Redesigning a nanobody against a DUF2283 protein

The target was a DUF2283 domain-containing protein from Pseudonocardiaceae, and the site was a face of its beta strands with the adjoining loops.

Target sequence: MRIELDPKADAAYISLTGDELEPGRQTLDIPTPPDVAGSVVMDWKDGKLVGLEVLGASELLPPDFLARATNPGER

Starting nanobody, 124 residues: QVQLQESGGGLEQAGDSLRLSCAASGLTISDYGMGWFRQAPGKEREFVAYIGSDGDNTYYTNSVKGRFTISRDNAKNTVYLQMNSLKPEDTAVYYCARLEGYYPRTYSRFYDYWGQGTQVTVSS

Modelled complex:
Amino acid sequence: MRIELDPKADAAYISLTGDELEPGRQTLDIPTPPDVAGSVVMDWKDGKLVGLEVLGASELLPPDFLARATNPGER
Amino acid sequence: QVQLQESGGGLEQAGDSLRLSCAASGLTISDYGMGWFRQAPGKEREFVAYIGSDGDNTYYTNSVKGRFTISRDNAKNTVYLQMNSLKPEDTAVYYCARLEGYYPRTYSRFYDYWGQGTQVTVSS
Repeated sequence: MRIELDPKADAAYISLTGDELEPGRQTLDIPTPPDVAGSVVMDWKDGKLVGLEVLGASELLPPDFLARATNPGER
Repeated sequence: QVQLQESGGGLEQAGDSLRLSCAASGLTISDYGMGWFRQAPGKEREFVAYIGSDGDNTYYTNSVKGRFTISRDNAKNTVYLQMNSLKPEDTAVYYCARLEGYYPRTYSRFYDYWGQGTQVTVSS
């Protein structure tokens, strides 16, 4: 599991697979509580959950979890 | 020929407004998310704004929230970036790009078509 954070965009991506992100993924929003200012999106490929995109990451994710994140890099 | 072409860049004063356009030719953008990125001299290309295919799903980098507005006109195959309250730190080459599939919206490597860029310079 890999956690990437873009602090300027306040966007995190949690990868549940290896380094390959393939085309043909389906994305589905996860319902959030009404007072939450952000969104969480599931990425699905071939019936498997492959990743989570979190927009508004500093508001939605615990600080200890974000502390494990790396920069997105050139991927 | 397939291309995205940005226009509307120029030299502005701090506090001014500027509207960028991105016209697509030879490809359709109506079913795709679109993004604006920018690159200042000596810096990495960074995410600015995203808009979903239906125009409702927008997202902005923190430094432009409340000042910039992304919009689209699918009938004209065009995306816009309205930049208000410009600051010197907004100086950059601005790129329009089309998102391939539903990849993370803020990562430039997942955008499959890119414009050549338009220069925006903001003096204090």

Numbering is sequential along each chain and follows no antibody scheme. Initially, the binder's framework residues Glu46, Thr61 and Asn62 held target Lys8, its CDR2 residue Tyr59 lay against target Ala9 and Leu55, and its CDR3 loop stretched across the strands. Every structure and binding outcome here was computed rather than measured.

1. The first variant made Tyr103→Ser in CDR3, where the tyrosine had rested against target Leu21, Glu22 and Arg25. The prediction was that binding went up, and this became the current lead. The serine hydrogen-bonded to target Asp43 and, through its backbone, to Arg25 and Thr27. A smaller side chain probably let the loop settle closer to the strands.

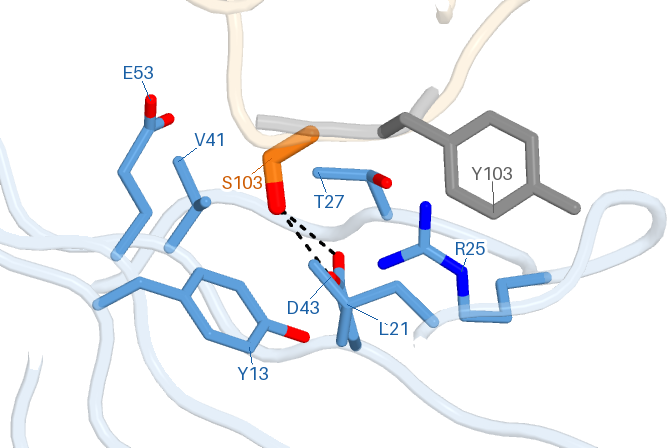
Tyr103→Ser, with the old side chain gray, the new one orange, and target residues including Arg25, Thr27 and Asp43 blue. In every panel, a dashed line is a polar contact in that particular model; some don't hold up in repeat predictions, and the text doesn't count them.

2. Gly101→His and Tyr107→Leu came together in CDR3. The glycine had grazed target Arg25 and Thr27, while the tyrosine hydrogen-bonded to target Glu4 and touched Pro72 and Arg75. The computed call against the current lead was a loss. No reliable pose emerged, so contacts could not explain it.

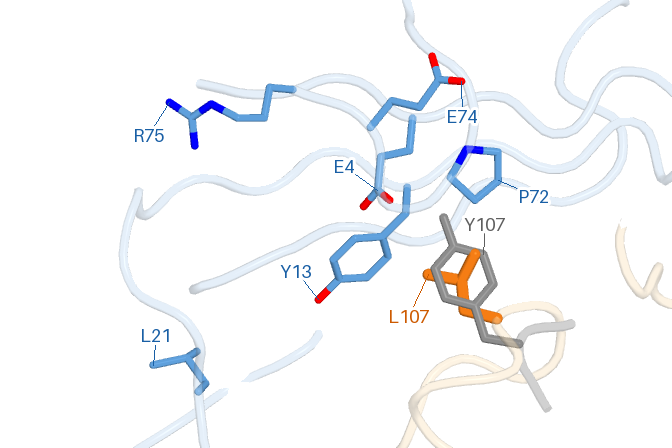
Tyr107→Leu, with target Glu4, Tyr13, Pro72 and Arg75.

3. Tyr102→Asp and Ser108→Pro replaced a CDR3 ring lying against target Pro23 and Arg25 and a serine bonded to the backbone of target Arg75. Once both were introduced, the modelled interaction strengthened, making this the current lead. Neither new residue kept a stable target contact, but the pose shifted: binder Ser103 now met target Asp29 and Val41, and binder Phe47 reached target Ala9. The pair may have acted by reshaping the loop.

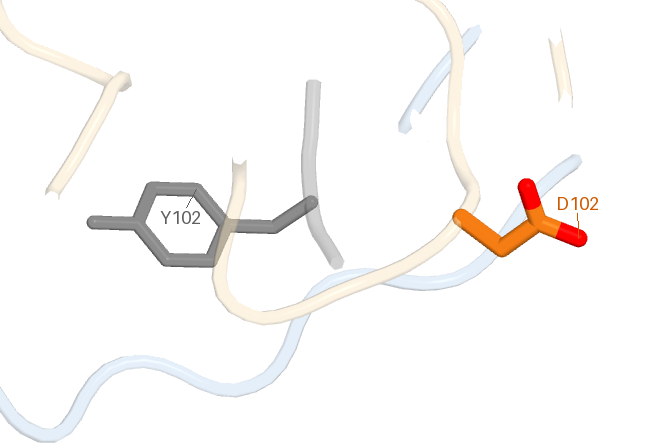
Tyr102→Asp, with the old binder laid onto the new pose and no target residue near enough to draw.

4. Pro104→Phe changed a CDR3 residue nestled against target Val41 and Leu55. It amounted to a large predicted downgrade. The complex could not be placed with confidence; plausibly the phenyl ring was too bulky, or the loop needed proline's constrained backbone.

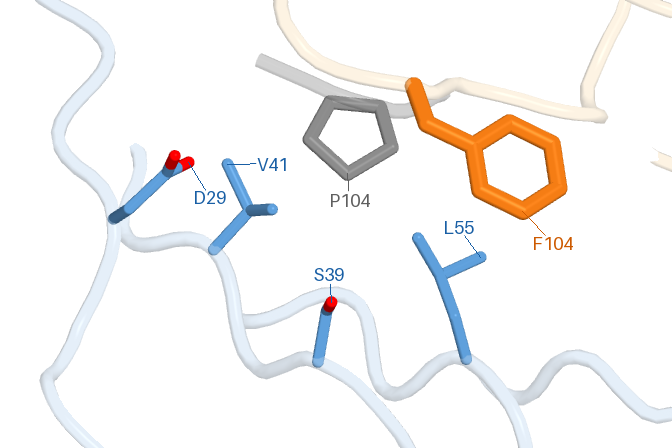
Pro104→Phe, with target Asp29, Ser39, Val41 and Leu55.

5. Tyr107→Ser removed a ring that now lay among target Asp6, Ala12, Tyr13 and Glu53 and hydrogen-bonded to the Ala11 backbone. Predicted binding was sharply down. Serine only brushed target Glu53, and neighbouring CDR3 contacts with target Val41 and Leu55 lapsed, suggesting that the ring both covered surface and braced the loop.

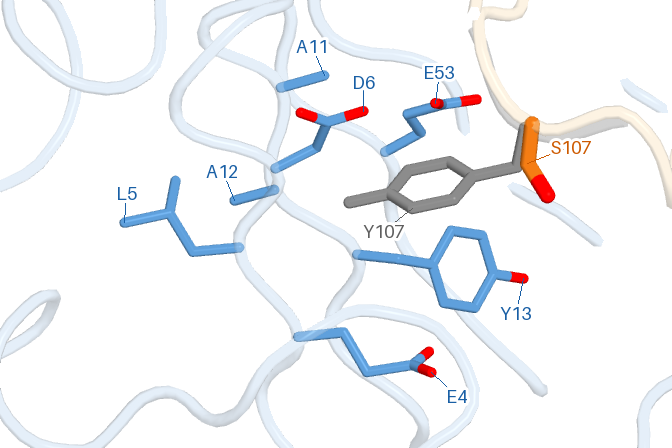
Tyr107→Ser, with target Asp6, Ala11, Tyr13 and Glu53.

6. Tyr59→Trp in CDR2 accompanied Phe110→Asn in CDR3. The tyrosine had hydrogen-bonded to the target backbone at Ala9, Asp10 and Gly56, and the phenylalanine had touched target Tyr13, Leu21 and Arg25. The binding call was a heavy predicted loss. Of those backbone bonds, tryptophan kept only that to Ala9, while asparagine traded nonpolar contact for hydrogen bonds to target Arg25 and Glu53. Either change could have been costly.

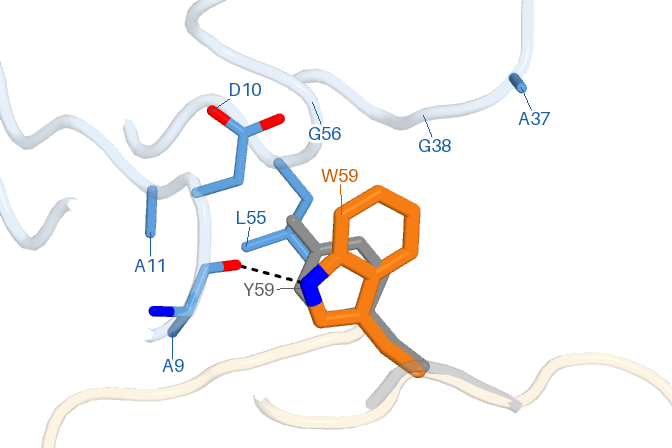
Tyr59→Trp, with target Ala9, Asp10, Leu55 and Gly56.

7. Arg105→His altered the CDR3 residue that formed salt bridges with target Asp43 and Glu53, bonded to Thr27 and touched Val41. With it introduced, the computed interaction persisted about unaltered, and the current lead stayed. Histidine remained against both acids and hydrogen-bonded to Asp43, while binder Glu100 gained a salt bridge to target Arg25, perhaps offsetting the lost charge pairing.

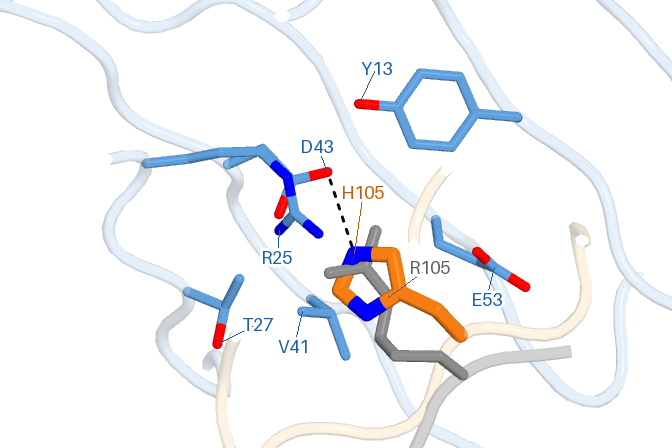
Arg105→His, with target Thr27, Asp43 and Glu53.

8. Ser103→Tyr was paired with Tyr107→Asn. The serine had bonded to target Asp29 beside Val41, and the tyrosine had occupied the patch around target Tyr13. Together they were a severe downgrade to expected binding. The new ring at 103 lay against target Thr27 and Val41 without the Asp29 bond, and the asparagine scarcely reached target Pro72. Losing the ring at 107 may have sufficed, as in variant 5.

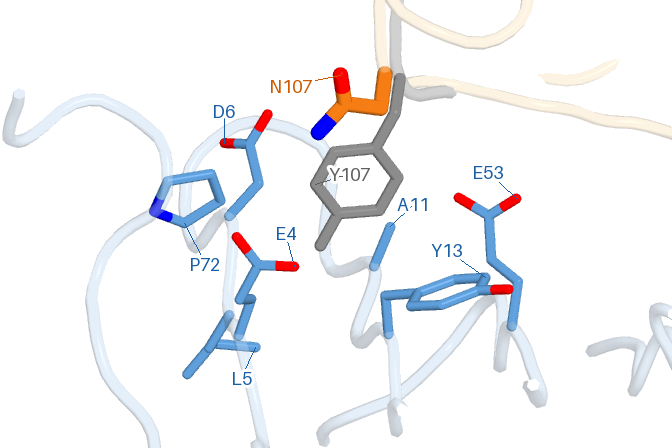
Tyr107→Asn, with target Asp6, Tyr13, Glu53 and Pro72.

9. Leu99→Gly and Arg109→Thr changed opposite ends of CDR3. The leucine had no lasting target contact, and the arginine formed a salt bridge with target Glu4. Computed binding was up, and this became the current lead. Threonine settled against target Leu21, Glu22 and Pro23, while binder Glu100 engaged target Pro23 and Gly24. Glycine may have freed CDR3 to approach that loop, though this variant could not apportion credit.

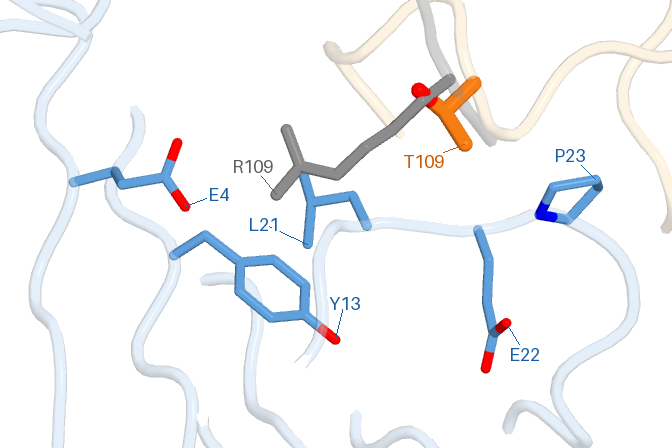
Arg109→Thr, with target Glu4, Leu21, Glu22 and Pro23.

10. Pro104→Thr and Thr109→Asn altered CDR3's contacts with target Val41 and Leu55 and with target Leu21 through Pro23, respectively. The predicted call was a loss. Binder Thr104 retained only Leu55, and binder Asn109 only Leu21, albeit with a hydrogen bond to its backbone. Thinner packing at either position could have been responsible.

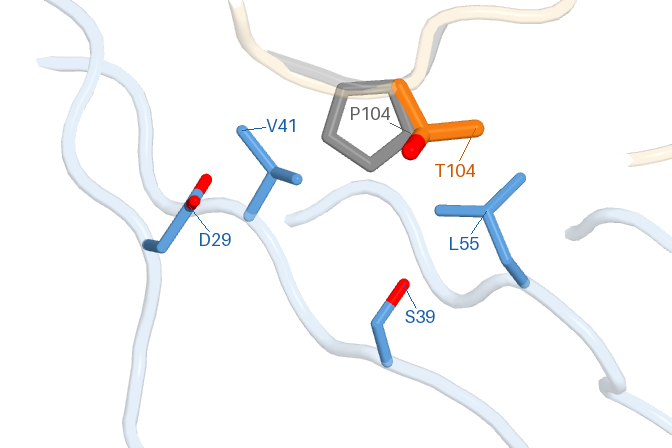
Pro104→Thr, with target Ser39, Val41 and Leu55.

11. Tyr59→Thr shortened the CDR2 side chain that touched target Leu55 and bonded to the backbone of Ala9, Asp10 and Gly56. Once it was in, the modelled interaction weakened greatly. Threonine still touched Leu55 but made none of those bonds, presumably because its hydroxyl could not reach as far as tyrosine's.

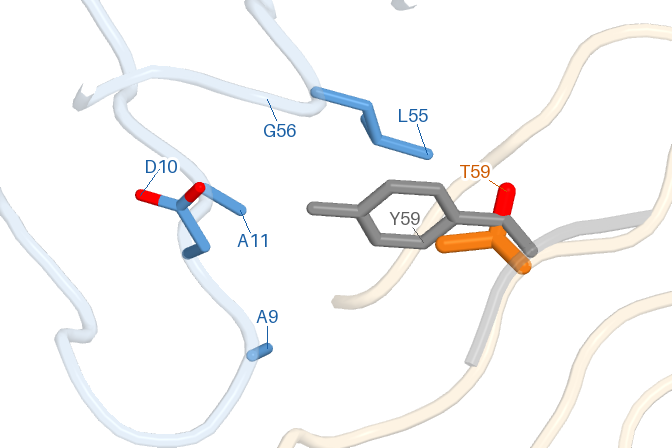
Tyr59→Thr, with target Ala9, Asp10, Leu55 and Gly56.

12. Pro104→Glu and Arg105→Met replaced the proline on target Val41 and Leu55 and the arginine paired with target Asp43 and Glu53. This was a major downgrade to predicted binding. No trustworthy pose was found, but putting a charge on a nonpolar patch while removing the acids' partner would be expected to hurt.

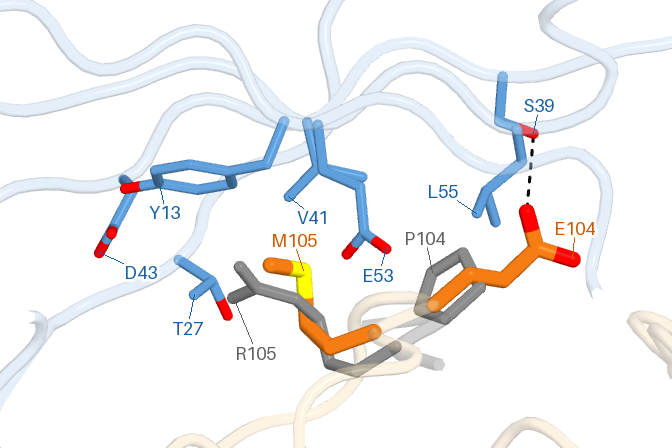
Pro104→Glu and Arg105→Met, with target Val41, Asp43, Glu53 and Leu55.

13. Thr109→Arg restored the original residue where threonine had met target Leu21, Glu22 and Pro23. Predicted binding was essentially flat, and the current lead kept threonine. Arginine regained its salt bridge with target Glu4, apparently a fair exchange. This hinted that Leu99→Gly had contributed to variant 9's gain.

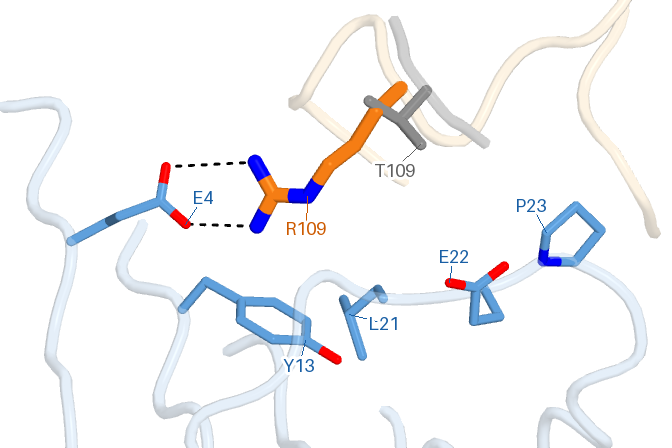
Thr109→Arg, with target Glu4, Leu21 and Pro23.

14. Tyr107→Leu came alone this time, with the ring now against target Tyr13, Leu21 and Glu53. The computed binding call was a loss. Leucine held only Tyr13. The setback was milder than serine's on the earlier lead, consistent with nonpolar bulk partly replacing the ring.

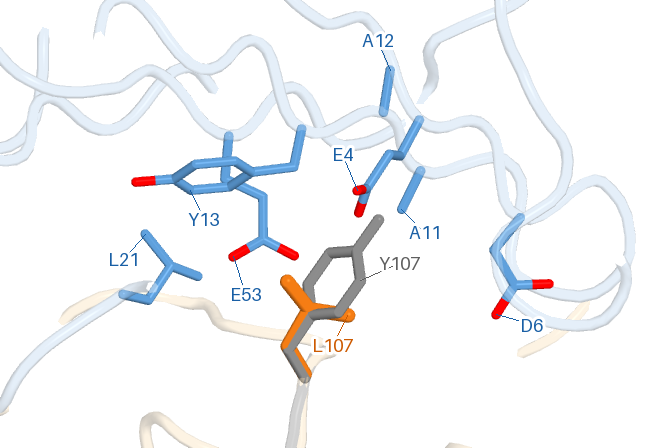
Tyr107→Leu, with target Tyr13, Leu21 and Glu53.

15. Ser103→Tyr and Tyr107→Ser swapped the serine at target Asp29 and Val41 with the tyrosine at target Tyr13, Leu21 and Glu53. After the exchange, the predicted interaction weakened severely. Binder Tyr103 spread over target Thr27, Leu28, Asp29 and Val41, but binder Ser107 merely skimmed Glu53. Added contact at 103 apparently could not repay the loss at 107.

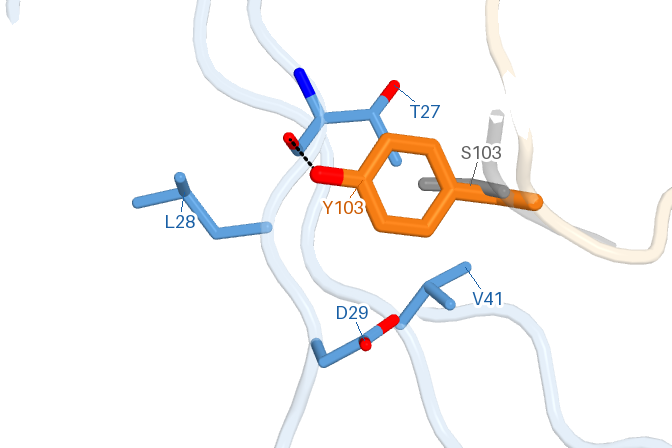
Ser103→Tyr, with target Thr27, Leu28, Asp29 and Val41.

16. Tyr59→Trp and Ser103→Lys changed the binder's hydrogen-bonding partners for the target backbone at Ala9, Asp10 and Gly56 and for target Asp29. The pair counted as a downgrade to modelled binding. Lysine formed a salt bridge with Asp29, but tryptophan again lost the Asp10 and Gly56 bonds, which seemed the likelier cause, although neither substitution was tested alone.

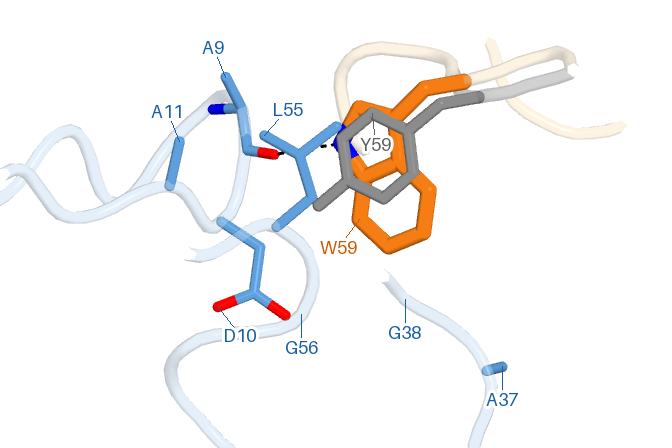
Tyr59→Trp, with target Ala9, Gly38, Leu55 and Gly56.

The best design overall was variant 9, carrying Leu99→Gly, Tyr102→Asp, Tyr103→Ser, Ser108→Pro and Arg109→Thr. Its predicted binding was far better than the starting nanobody's, with moderate confidence in the modelled interface.

Final sequence: QVQLQESGGGLEQAGDSLRLSCAASGLTISDYGMGWFRQAPGKEREFVAYIGSDGDNTYYTNSVKGRFTISRDNAKNTVYLQMNSLKPEDTAVYYCARGEGDSPRTYPTFYDYWGQGTQVTVSS

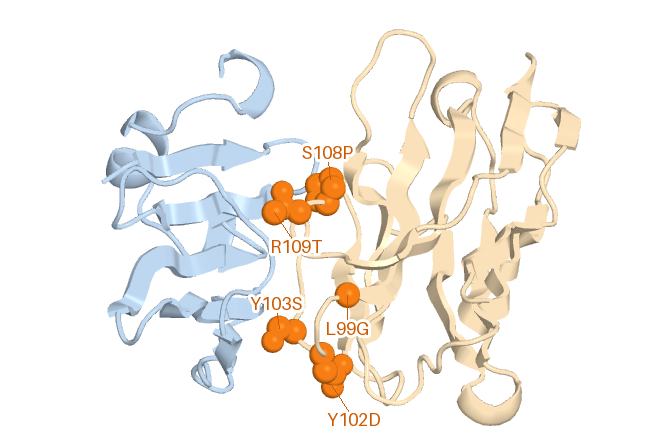
The whole final complex, with the target pale blue, the binder pale orange and the side chains that differ from the start as orange spheres.

Against this target, the predictions most clearly favored keeping binder Tyr59, Pro104 and Tyr107. Position 59 needed a hydroxyl long enough in reach to bond to the target backbone, 104 a compact nonpolar residue over target Val41 and Leu55, and 107 an aromatic ring beside target Tyr13. A small polar residue suited binder position 103. Arginine or histidine served at 105, facing target Asp43 and Glu53, and threonine or arginine at 109. Binder Phe110 and the framework's grip on target Lys8 also belonged to the interface, though neither was tested in isolation.

The predictions disfavored shortening either tyrosine and putting bulk at 104. Tryptophan at 59 and polar residues at 104 also fared poorly, though only in paired substitutions. The computed gains came from keeping the anchors and changing the CDR3 residues around them, mostly to smaller ones, which probably helped the loop fit the target's surface.